# Designing a nanobody against fructose-2,6-bisphosphatase

The target is fructose-2,6-bisphosphatase from Rhodobacterales.

Target sequence: MLLTPPDLYVVRHGETEWNRIGRWQGPLDSALTPRGEAQARAMGRLLAEMGVTPATHRFDVSPQGRARRTAELILNGAGEARVDDRLREIGVGAWAGRNREEIRVEAGLGPDAHFLALYEAAPGGEPFEALLARVTEYLKGLDRPTVAITHGVTSRFLRTAALGLGLDRVAEVPGGQGVIHHVAGGAHRTLDAGEPGDAA

Starting nanobody, numbered sequentially along the chain: QVQLQESGGGLVQPGGSLRLSCAASGFTFSGYATRWYRQAPGEEREFVAFILSFFEATNYADSVKGRFTISRDNGKNTLYLQMNSLKPEDTAVYFCVAQISDDYDSWGQGTQVTVSS

Modelled complex:
């Protein structure tokens, strides 16, 4: 199925306390670290320098607190992001709140396994097909240039769908935190907002 | 509506083998991680095995590793559990499970496996 969504920027929320210590979140939440806040501010500055503002783009955000806090810092008072539940992180079932290395060992996955394999293995977790379906429905509803503020796995699936790719290609789509992904006209680029911790 | 139907259970002597099948309707095993669980009398359900779709990995409970093999046949839309070297402690009702969403799993009715001399 071909999708031709409007111009789309996709960002992951800034580093959280649980990101820092390797603890899985899913529907649970933890605060942004000082580095995570710096990441959010840097992404906001880059978007503004590019003329990507609430005047030119709609800002959509995951309902989860870490994403909403990131959106607040990105927007820096220039407007408000619209909450959309379809931008929430992949459900991780029984593994919410647990340490990543402990669950990897429990799942019997080697250290070289693709990290998405661990998400696929989560007992009671959200199937990849379900995640793809909800981000595809989100894309079909877009009617203007948009910035989507979301999470690591959801960002990959959203961009996979926006590029017209199937699930078999999701591992090819780049990740990153503190970067801005841009999808337009079937093309993808990643923009680096700079190193966190730089002096103001 | 998702429906899962297990079959292939029965009475077997220690050291014997059984092959369990799980047929699905309203659901396609390809593209999904799927699992076997078992429940012995008076005990909680316990994990037996899973098989991933996209990353083609399997895993097993320590108690069955080396003796049981999970597999699926996408052409028949059927999940399997080959059980070899069966022991009395493998006696349980065996369930296949499909994850429908992050809030809900579909379970079959189960098939009884009894290992006794």
């Amino acid at each position: 199925m071909l999708l031709t969504p409007p111009d789309l920027y996709v960002v992951r929320h800034g580093e959280t306390e649980w990101n820092r210590i390797g603890r899985w979140q899913g529907p649970l939440d933890s605060a942004l670290t000082p580095r995570g806040e710096a990441q959010a501010r840097a992404m906001g500055r880059l978007l503004a320098e590019m003329g990507v503002t609430p005047a030119t783009h709609r800002f959509d955000v995951s309902p989860q607190g870490r994403a909403r806090r990131t959106a607040e810092l990105i927007l820096n008072g220039a407007g408000e992001a619209r909450v959309d539940d379809r931008l929430r992180e992949i459900g991780v079932g029984a593994w919410a709140g647990r340490n990543r290395e402990e669950i990897r060992v429990e799942a019997g996955l080697g250290p070289d396994a693709h990290f998405l394999a661990l998400y696929e293995a989560a007992p009671g977790g959200e199937p990849f097909e379900a995640l793809l379906a909800r981000v595809t429905e989100y894309l079909k509803g877009l009617d203007r240039p948009t910035v989507a503020i979301t999470h690591g796995v959801t960002s990959r699936f959203l961009r996979t769908a926006a590029l017209g790719l199937g699930l078999d290609r999701v591992a090819e789509v780049p990740g990153g935190q503190g970067v801005i992904h841009h999808v337009a006209g079937g093309a993808h680029r990643t923009l680096d907002a700079g190193e966190p911790g730089d002096a103001a | 509506q998702v429906q899962l139907q297990e079959s292939g259970g029965g009475l077997v002597q220690p050291g014997g083998s059984l092959r369990l099948s799980c047929a699905a309707s309203g659901f396609t095993f390809s593209g999904y991680a799927t699992r076997w669980y078992r429940q012995a009398p008076g005990e909680e359900r316990e994990f037996v095995a899973f098989i991933l779709s996209f990353f083609e990995a399997t895993n097993y409970a320590d108690s069955v590793k080396g003796r049981f093999t999970i597999s699926r046949d996408n052409g028949k839309n059927t999940l399997y559990l080959q059980m070899n070297s069966l022991k009395p402690e493998d006696t349980a009702v065996y369930f296949c499970v499909a994850q429908i969403s992050d809030d809900y799993d579909s379970w079959g009715q189960g098939t009884q496996v009894t290992v006794s001399s």

All structures and binding effects described here, however plausible, are computed rather than measured.

## CDR3 and the target's glycine-rich loop

What does Q99K do in the binder's CDR3?

Result: It is predicted to be advantageous and becomes the parent sequence, the best design so far and the basis for the next comparison. Q99 hydrogen-bonds to the backbone of target A122, G124 and G125. K99 keeps the G124 bond and lies along G124, G125 and P127, while binder D102 gains a salt bridge to target R88. Lysine's long, positive side chain may suit a loop lined with backbone carbonyls.

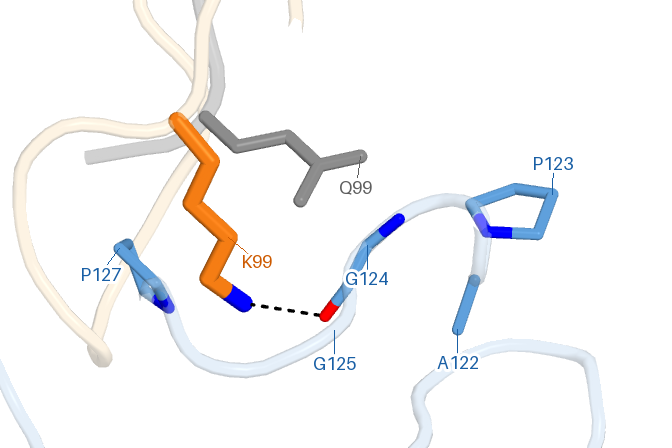
Q99K beside target A122, P123, G124, G125 and P127, with the old side chain gray, the new one orange and target residues blue. These views use one predicted model apiece and draw its polar contacts as dashes; the text follows the consensus of the predictions, so the two can differ.

## CDR2 and the neighboring loops

How does S53N fare in CDR2?

Result: It ranks far lower, and the parent sequence stands. S53 hydrogen-bonds through its backbone to target E120. Asparagine has the same backbone atoms, yet the variant cannot be placed reliably on the target. The larger side chain may crowd this turn or alter its shape.

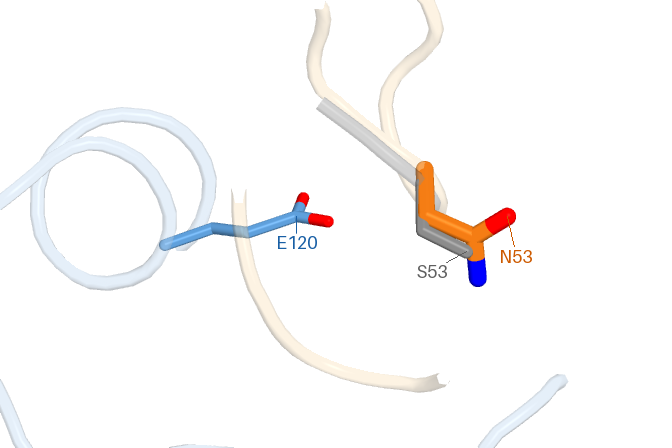
S53N beside target E120.

What follows from R35L+S53R+K99V?

Result: The combination is computed to be highly unfavorable and is dropped. In the parent sequence, R35 bonds to the backbone of target A121 and A122, and K99 to that of G124. Leucine and valine side chains cannot donate such hydrogen bonds, and arginine adds bulk at position 53. No dependable binding arrangement emerges, and the blame cannot be divided.

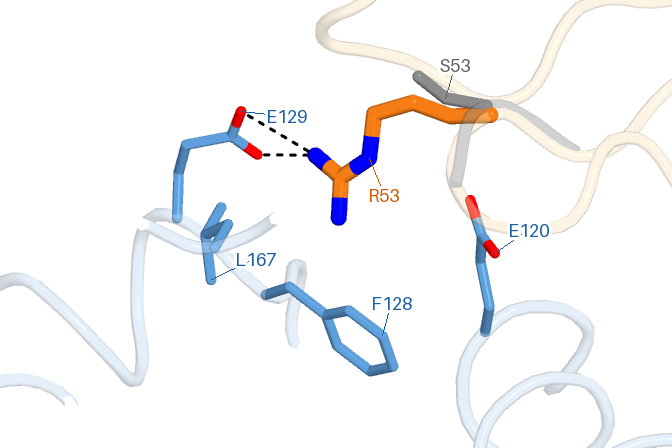
S53R with target E120, F128, E129 and L167.

What about F50V+F55L+S101Y?

Result: This variant comes out far behind in the prediction and is set aside. Binder F50 rests against target A107 and A121, F55 against H114, L116, A117 and F128, and S101 only grazes P127. Shrinking both rings could leave hydrophobic surface uncovered, and tyrosine may be too large at 101. With the variant's position on the target uncertain, these remain possibilities.

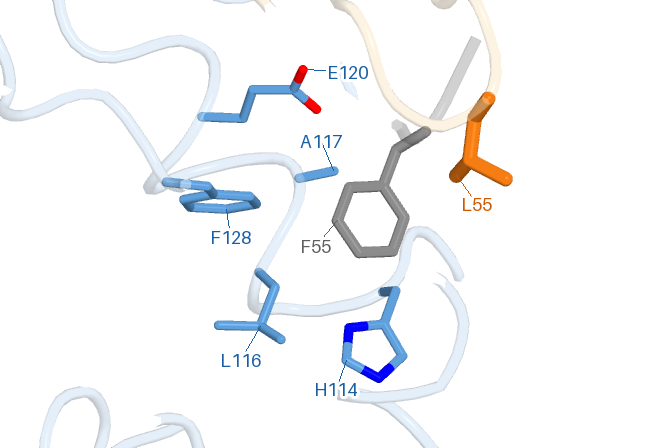
F55L, laid onto the earlier design's pose, with target H114, L116, A117, E120 and F128.

How does Y32R+N59H+D102E, spanning all three CDRs, compare?

Result: It is predicted to be severely damaging, so the parent sequence stays. Binder Y32 covers target P127 and E129, N59 bonds to the backbone of E106 and A107, and D102 pairs with R88 while lying near the like-charged E126. Each replacement alters a contact's reach or chemistry, but the modelled complex is too uncertain to show which matters.

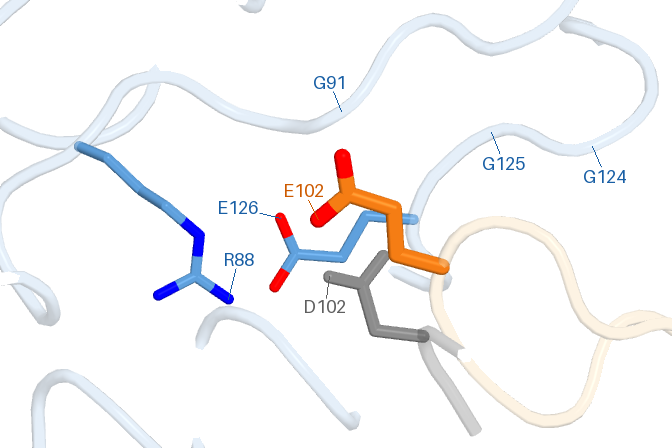
D102E with target R88, G91, G124, G125 and E126.

## CDR3 beside target G124

What happens with D103G?

Result: It ranks higher and is carried forward. Binder D103 has no lasting contact with the target, whereas G103 forms a backbone-to-backbone hydrogen bond with target G124. Glycine's flexibility probably lets the loops meet, and removing a negative charge near an acidic surface may help. The gain comes despite the loss of the binder's N59 bond to E106, K99 bond to G124 and D102 salt bridge to R88.

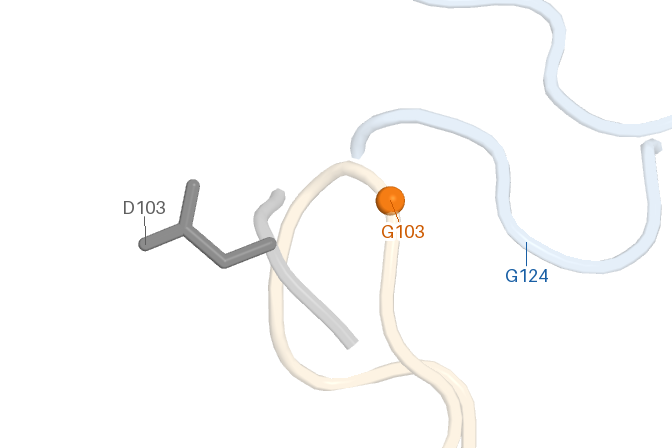
D103G beside target G124, with the old binder laid onto the new pose.

## The aromatic positions of CDR2

What is the effect of F50D?

Result: It is computed to be unfavorable and is not kept. The binder's phenylalanine sits against target A107 and A121, which aspartate hardly reaches. Alanine side chains offer a carboxylate no partner, so the variant probably gives up hydrophobic contact while placing a charge in a poor setting.

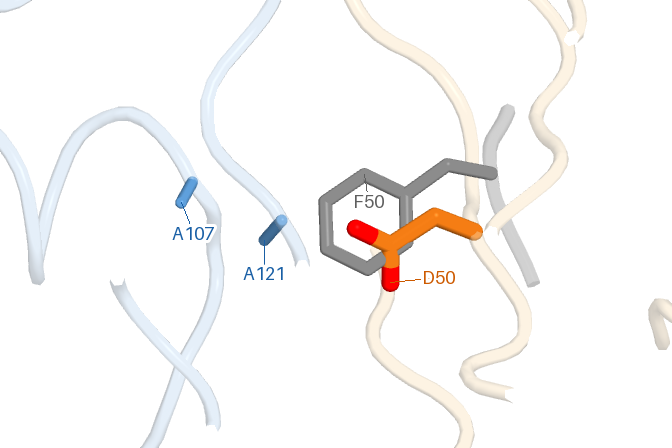
F50D with target A107 and A121.

How does F54M+D105L fare?

Result: The pair comes out behind in the prediction, leaving the parent sequence in place. Binder M54 keeps the backbone bond to target E120 and the contacts with F128 and L167, exchanging packing against E120 for V170. In CDR3, L105 touches target G124 but loses the backbone hydrogen bond that D105 makes there. Either change could be responsible.

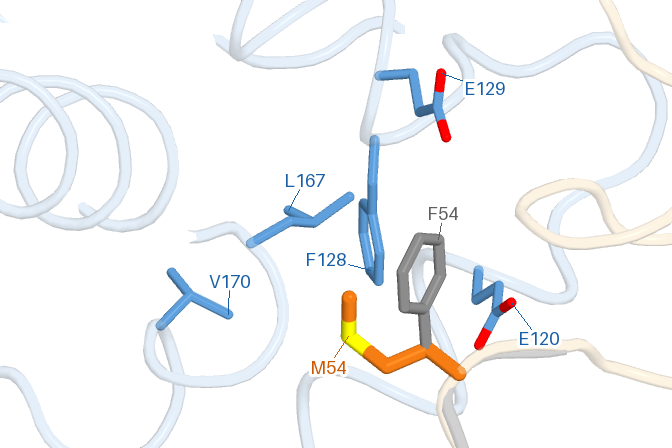
F54M with target E120, F128, E129, L167 and V170.

## The target surface from A117 to P127

What does S101W do in CDR3?

Result: It ranks much lower and is discarded. Serine and tryptophan both just brush target G125 and P127, so the large ring adds no appreciable contact. The contacts do not explain a drop of this size.

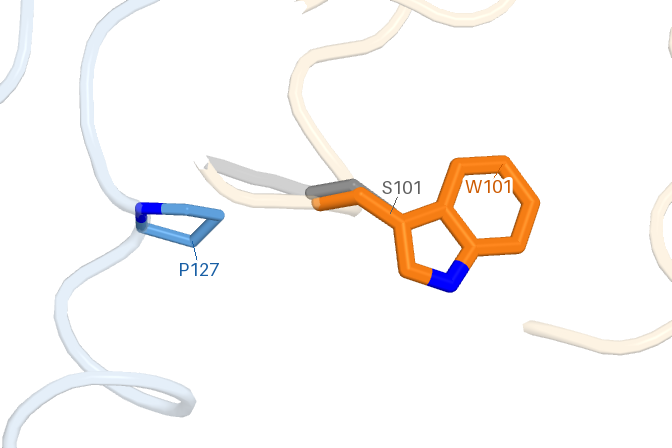
S101W beside target P127.

And R35K, in CDR1?

Result: This replacement is predicted to be damaging, so R35 stays. Both side chains hydrogen-bond to the backbone of target A121, but only arginine also lies against P123. Its broad, flat guanidinium group seems to supply packing that lysine's smaller tip cannot, despite the shared charge.

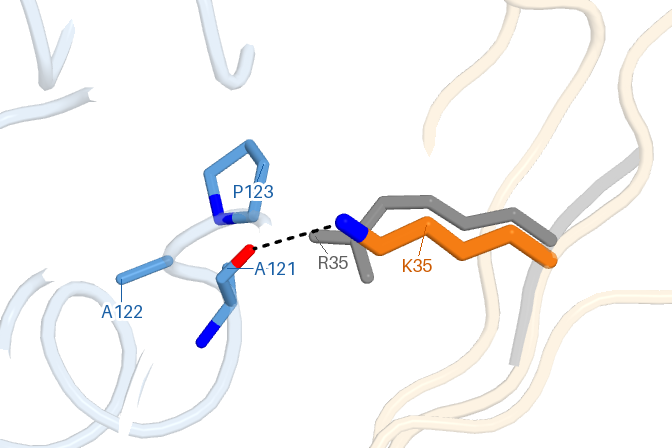
R35K with target A121, A122 and P123.

What does S101P bring?

Result: The variant falls far behind in the prediction and is not retained. Binder S101 makes only glancing contact with target G125 and P127, yet with proline no trustworthy complex is found. Since tryptophan also does badly here, serine may support a CDR3 shape that accepts neither bulk nor a constrained backbone.

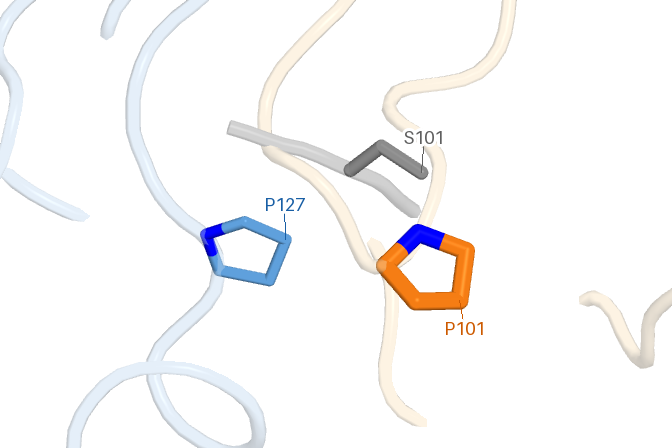
S101P beside target P127.

How does L52S compare in CDR2?

Result: It is computed to be strongly unfavorable, and leucine is kept. Binder L52 nestles against A117, E120 and A121 on a target helix. Serine is short and polar, and the variant has no well-defined placement. Covering these alanines with a hydrophobic side chain appears central to the predicted binding.

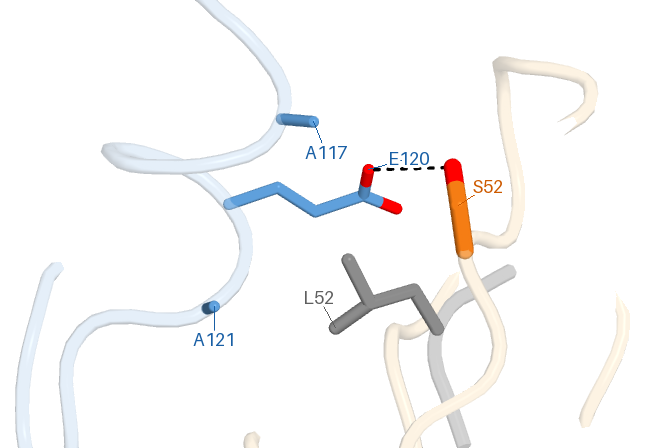
L52S with target A117, E120 and A121.

What changes with D105E in CDR3?

Result: It is predicted to be tolerated, ranking about level, and the parent sequence is unchanged. The longer E105 gives up aspartate's hydrogen bond to target G124, and binder G103 loses its bond there too. Meanwhile, binder R35, N59 and K99 regain bonds to the backbone of target A122, E106 and G124, respectively. The gains and losses may cancel.

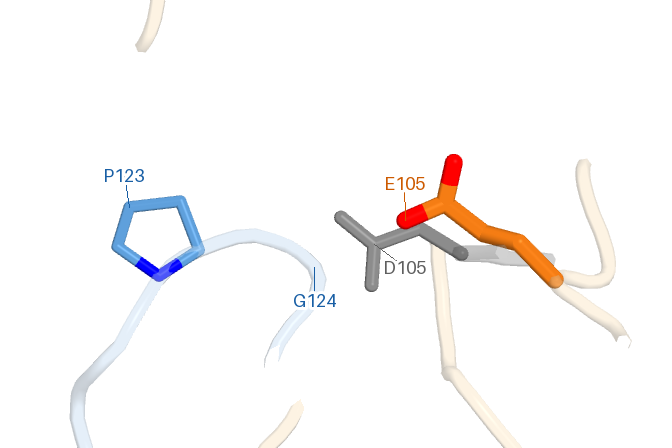
D105E with target P123 and G124.

## CDR1, CDR2 and the target's helices

What is the outcome of F50M?

Result: It comes out ahead in the prediction and joins the parent sequence. Binder M50 keeps the contact with target A121 but loses the one with A107, so the contacts alone do not explain the gain. Unlike aspartate, methionine preserves the site's nonpolar character, and its flexible chain may fit more easily than a rigid ring.

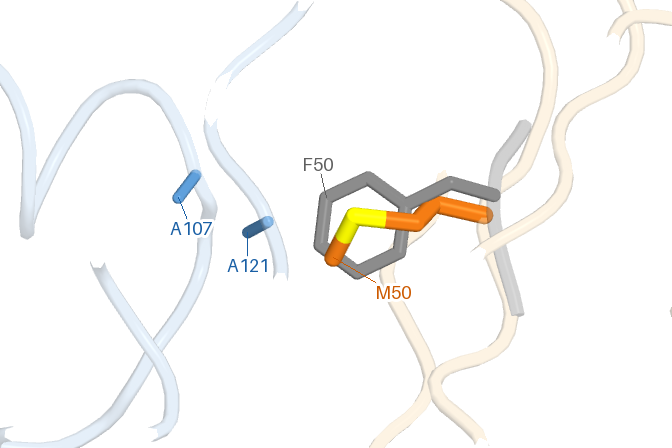
F50M with target A107 and A121.

How does F29L+G31S+F54T fare?

Result: The variant ranks higher, and all three replacements are kept. Binder position 29 makes no persistent target contact before or after. S31 settles against target E129, which glycine only skims. T54 no longer packs against target E120 but retains the backbone bond to it and the contacts with F128 and L167, while binder F55 now reaches A171. A ring is evidently not required at 54 in this combination, though no single replacement can be credited.

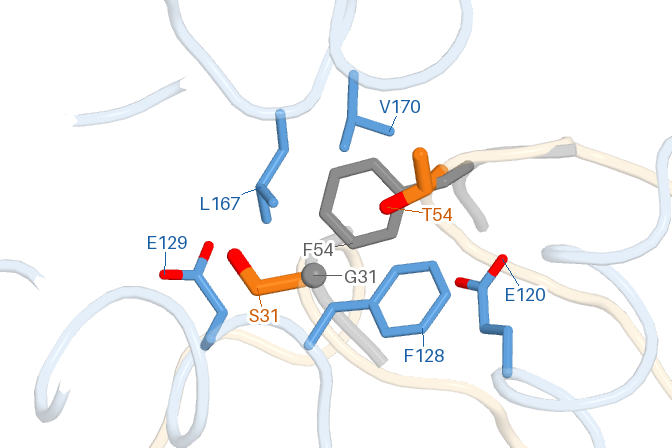
F54T and G31S with target E120, F128, E129, L167 and V170.

What about T34M+I100V, in CDR1 and CDR3?

Result: The pair is computed to be favorable and becomes the parent sequence. Binder position 34 has no stable contact with the target in either form, and V100, like isoleucine, only brushes target P127. The new contacts lie elsewhere: binder L52 meets target L109, and K99 lies against E126. The effect may be indirect, through the way the binder supports its loops, and the two replacements cannot be separated.

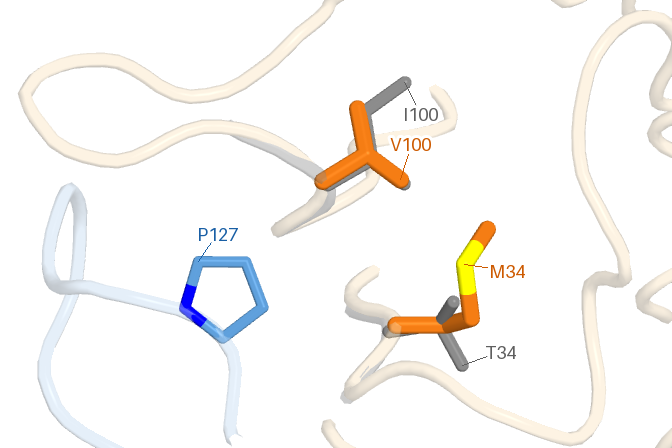
I100V and T34M with target P127.

What follows from S31Y+Y32M+L52R?

Result: It is predicted to be highly damaging and is not adopted. In the parent sequence, S31 and Y32 lie against target E129, Y32 also covers P127, and L52 contacts L109, A117, E120 and A121. The variant yields no convincing arrangement on the target. A charge at the largely hydrophobic site of L52 is a plausible cause, consistent with L52S, but the CDR1 replacements may contribute.

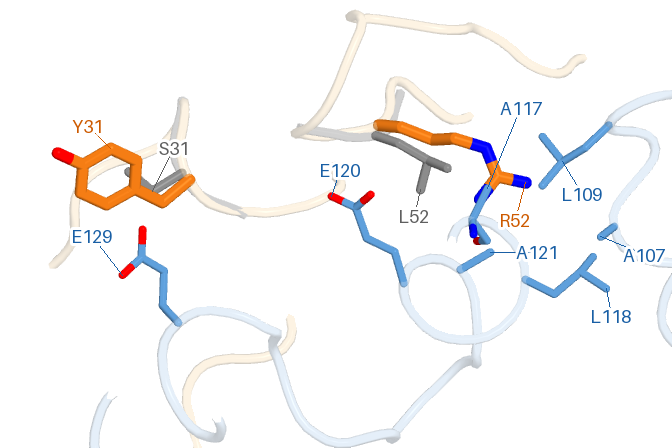
L52R and S31Y, laid onto the earlier design's pose, with target A107, L109, A117, L118, E120, A121 and E129.

## The whole interface

The best design carries F29L+G31S+T34M+F50M+F54T+Q99K+I100V+D103G. It ranks far higher than the starting nanobody, and its interface is predicted with confidence.

Final sequence: QVQLQESGGGLVQPGGSLRLSCAASGFTLSSYAMRWYRQAPGEEREFVAMILSTFEATNYADSVKGRFTISRDNGKNTLYLQMNSLKPEDTAVYFCVAKVSDGYDSWGQGTQVTVSS

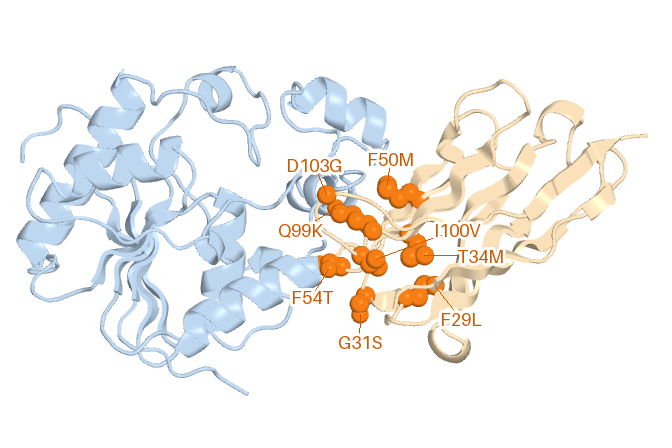
The final complex, with the target pale blue, the binder pale orange and side chains that differ from the start as orange spheres.

The predictions favor a CDR2 that covers the target's nonpolar surface. Binder L52 lies over target L109, A117 and A121, and position 50 prefers methionine to phenylalanine beside A121. Binder F55 spans target H114, L116, A117, F128 and A171. The backbone of binder residues 53 to 55 bonds to target E120, with a small serine favored at 53 and threonine accepted at 54.

Elsewhere, the predictions favor hydrogen bonds to exposed target backbone. Binder R35 reaches A121 and leans on P123, while K99 bonds to Y119, E120 and A122 in the final model. A flexible G103 meets target G124, as does D105, though glutamate at 105 does about as well. Binder N59 bonds to target A107, Y32 covers P127, and both S31 and Y32 touch E129, although these positions are tested only in combinations.

The replacements to avoid, by these predictions, are aspartate at binder position 50, a small polar residue at 52, larger side chains at 53, lysine at 35, and tryptophan or proline at 101, however little the serine there touches the target.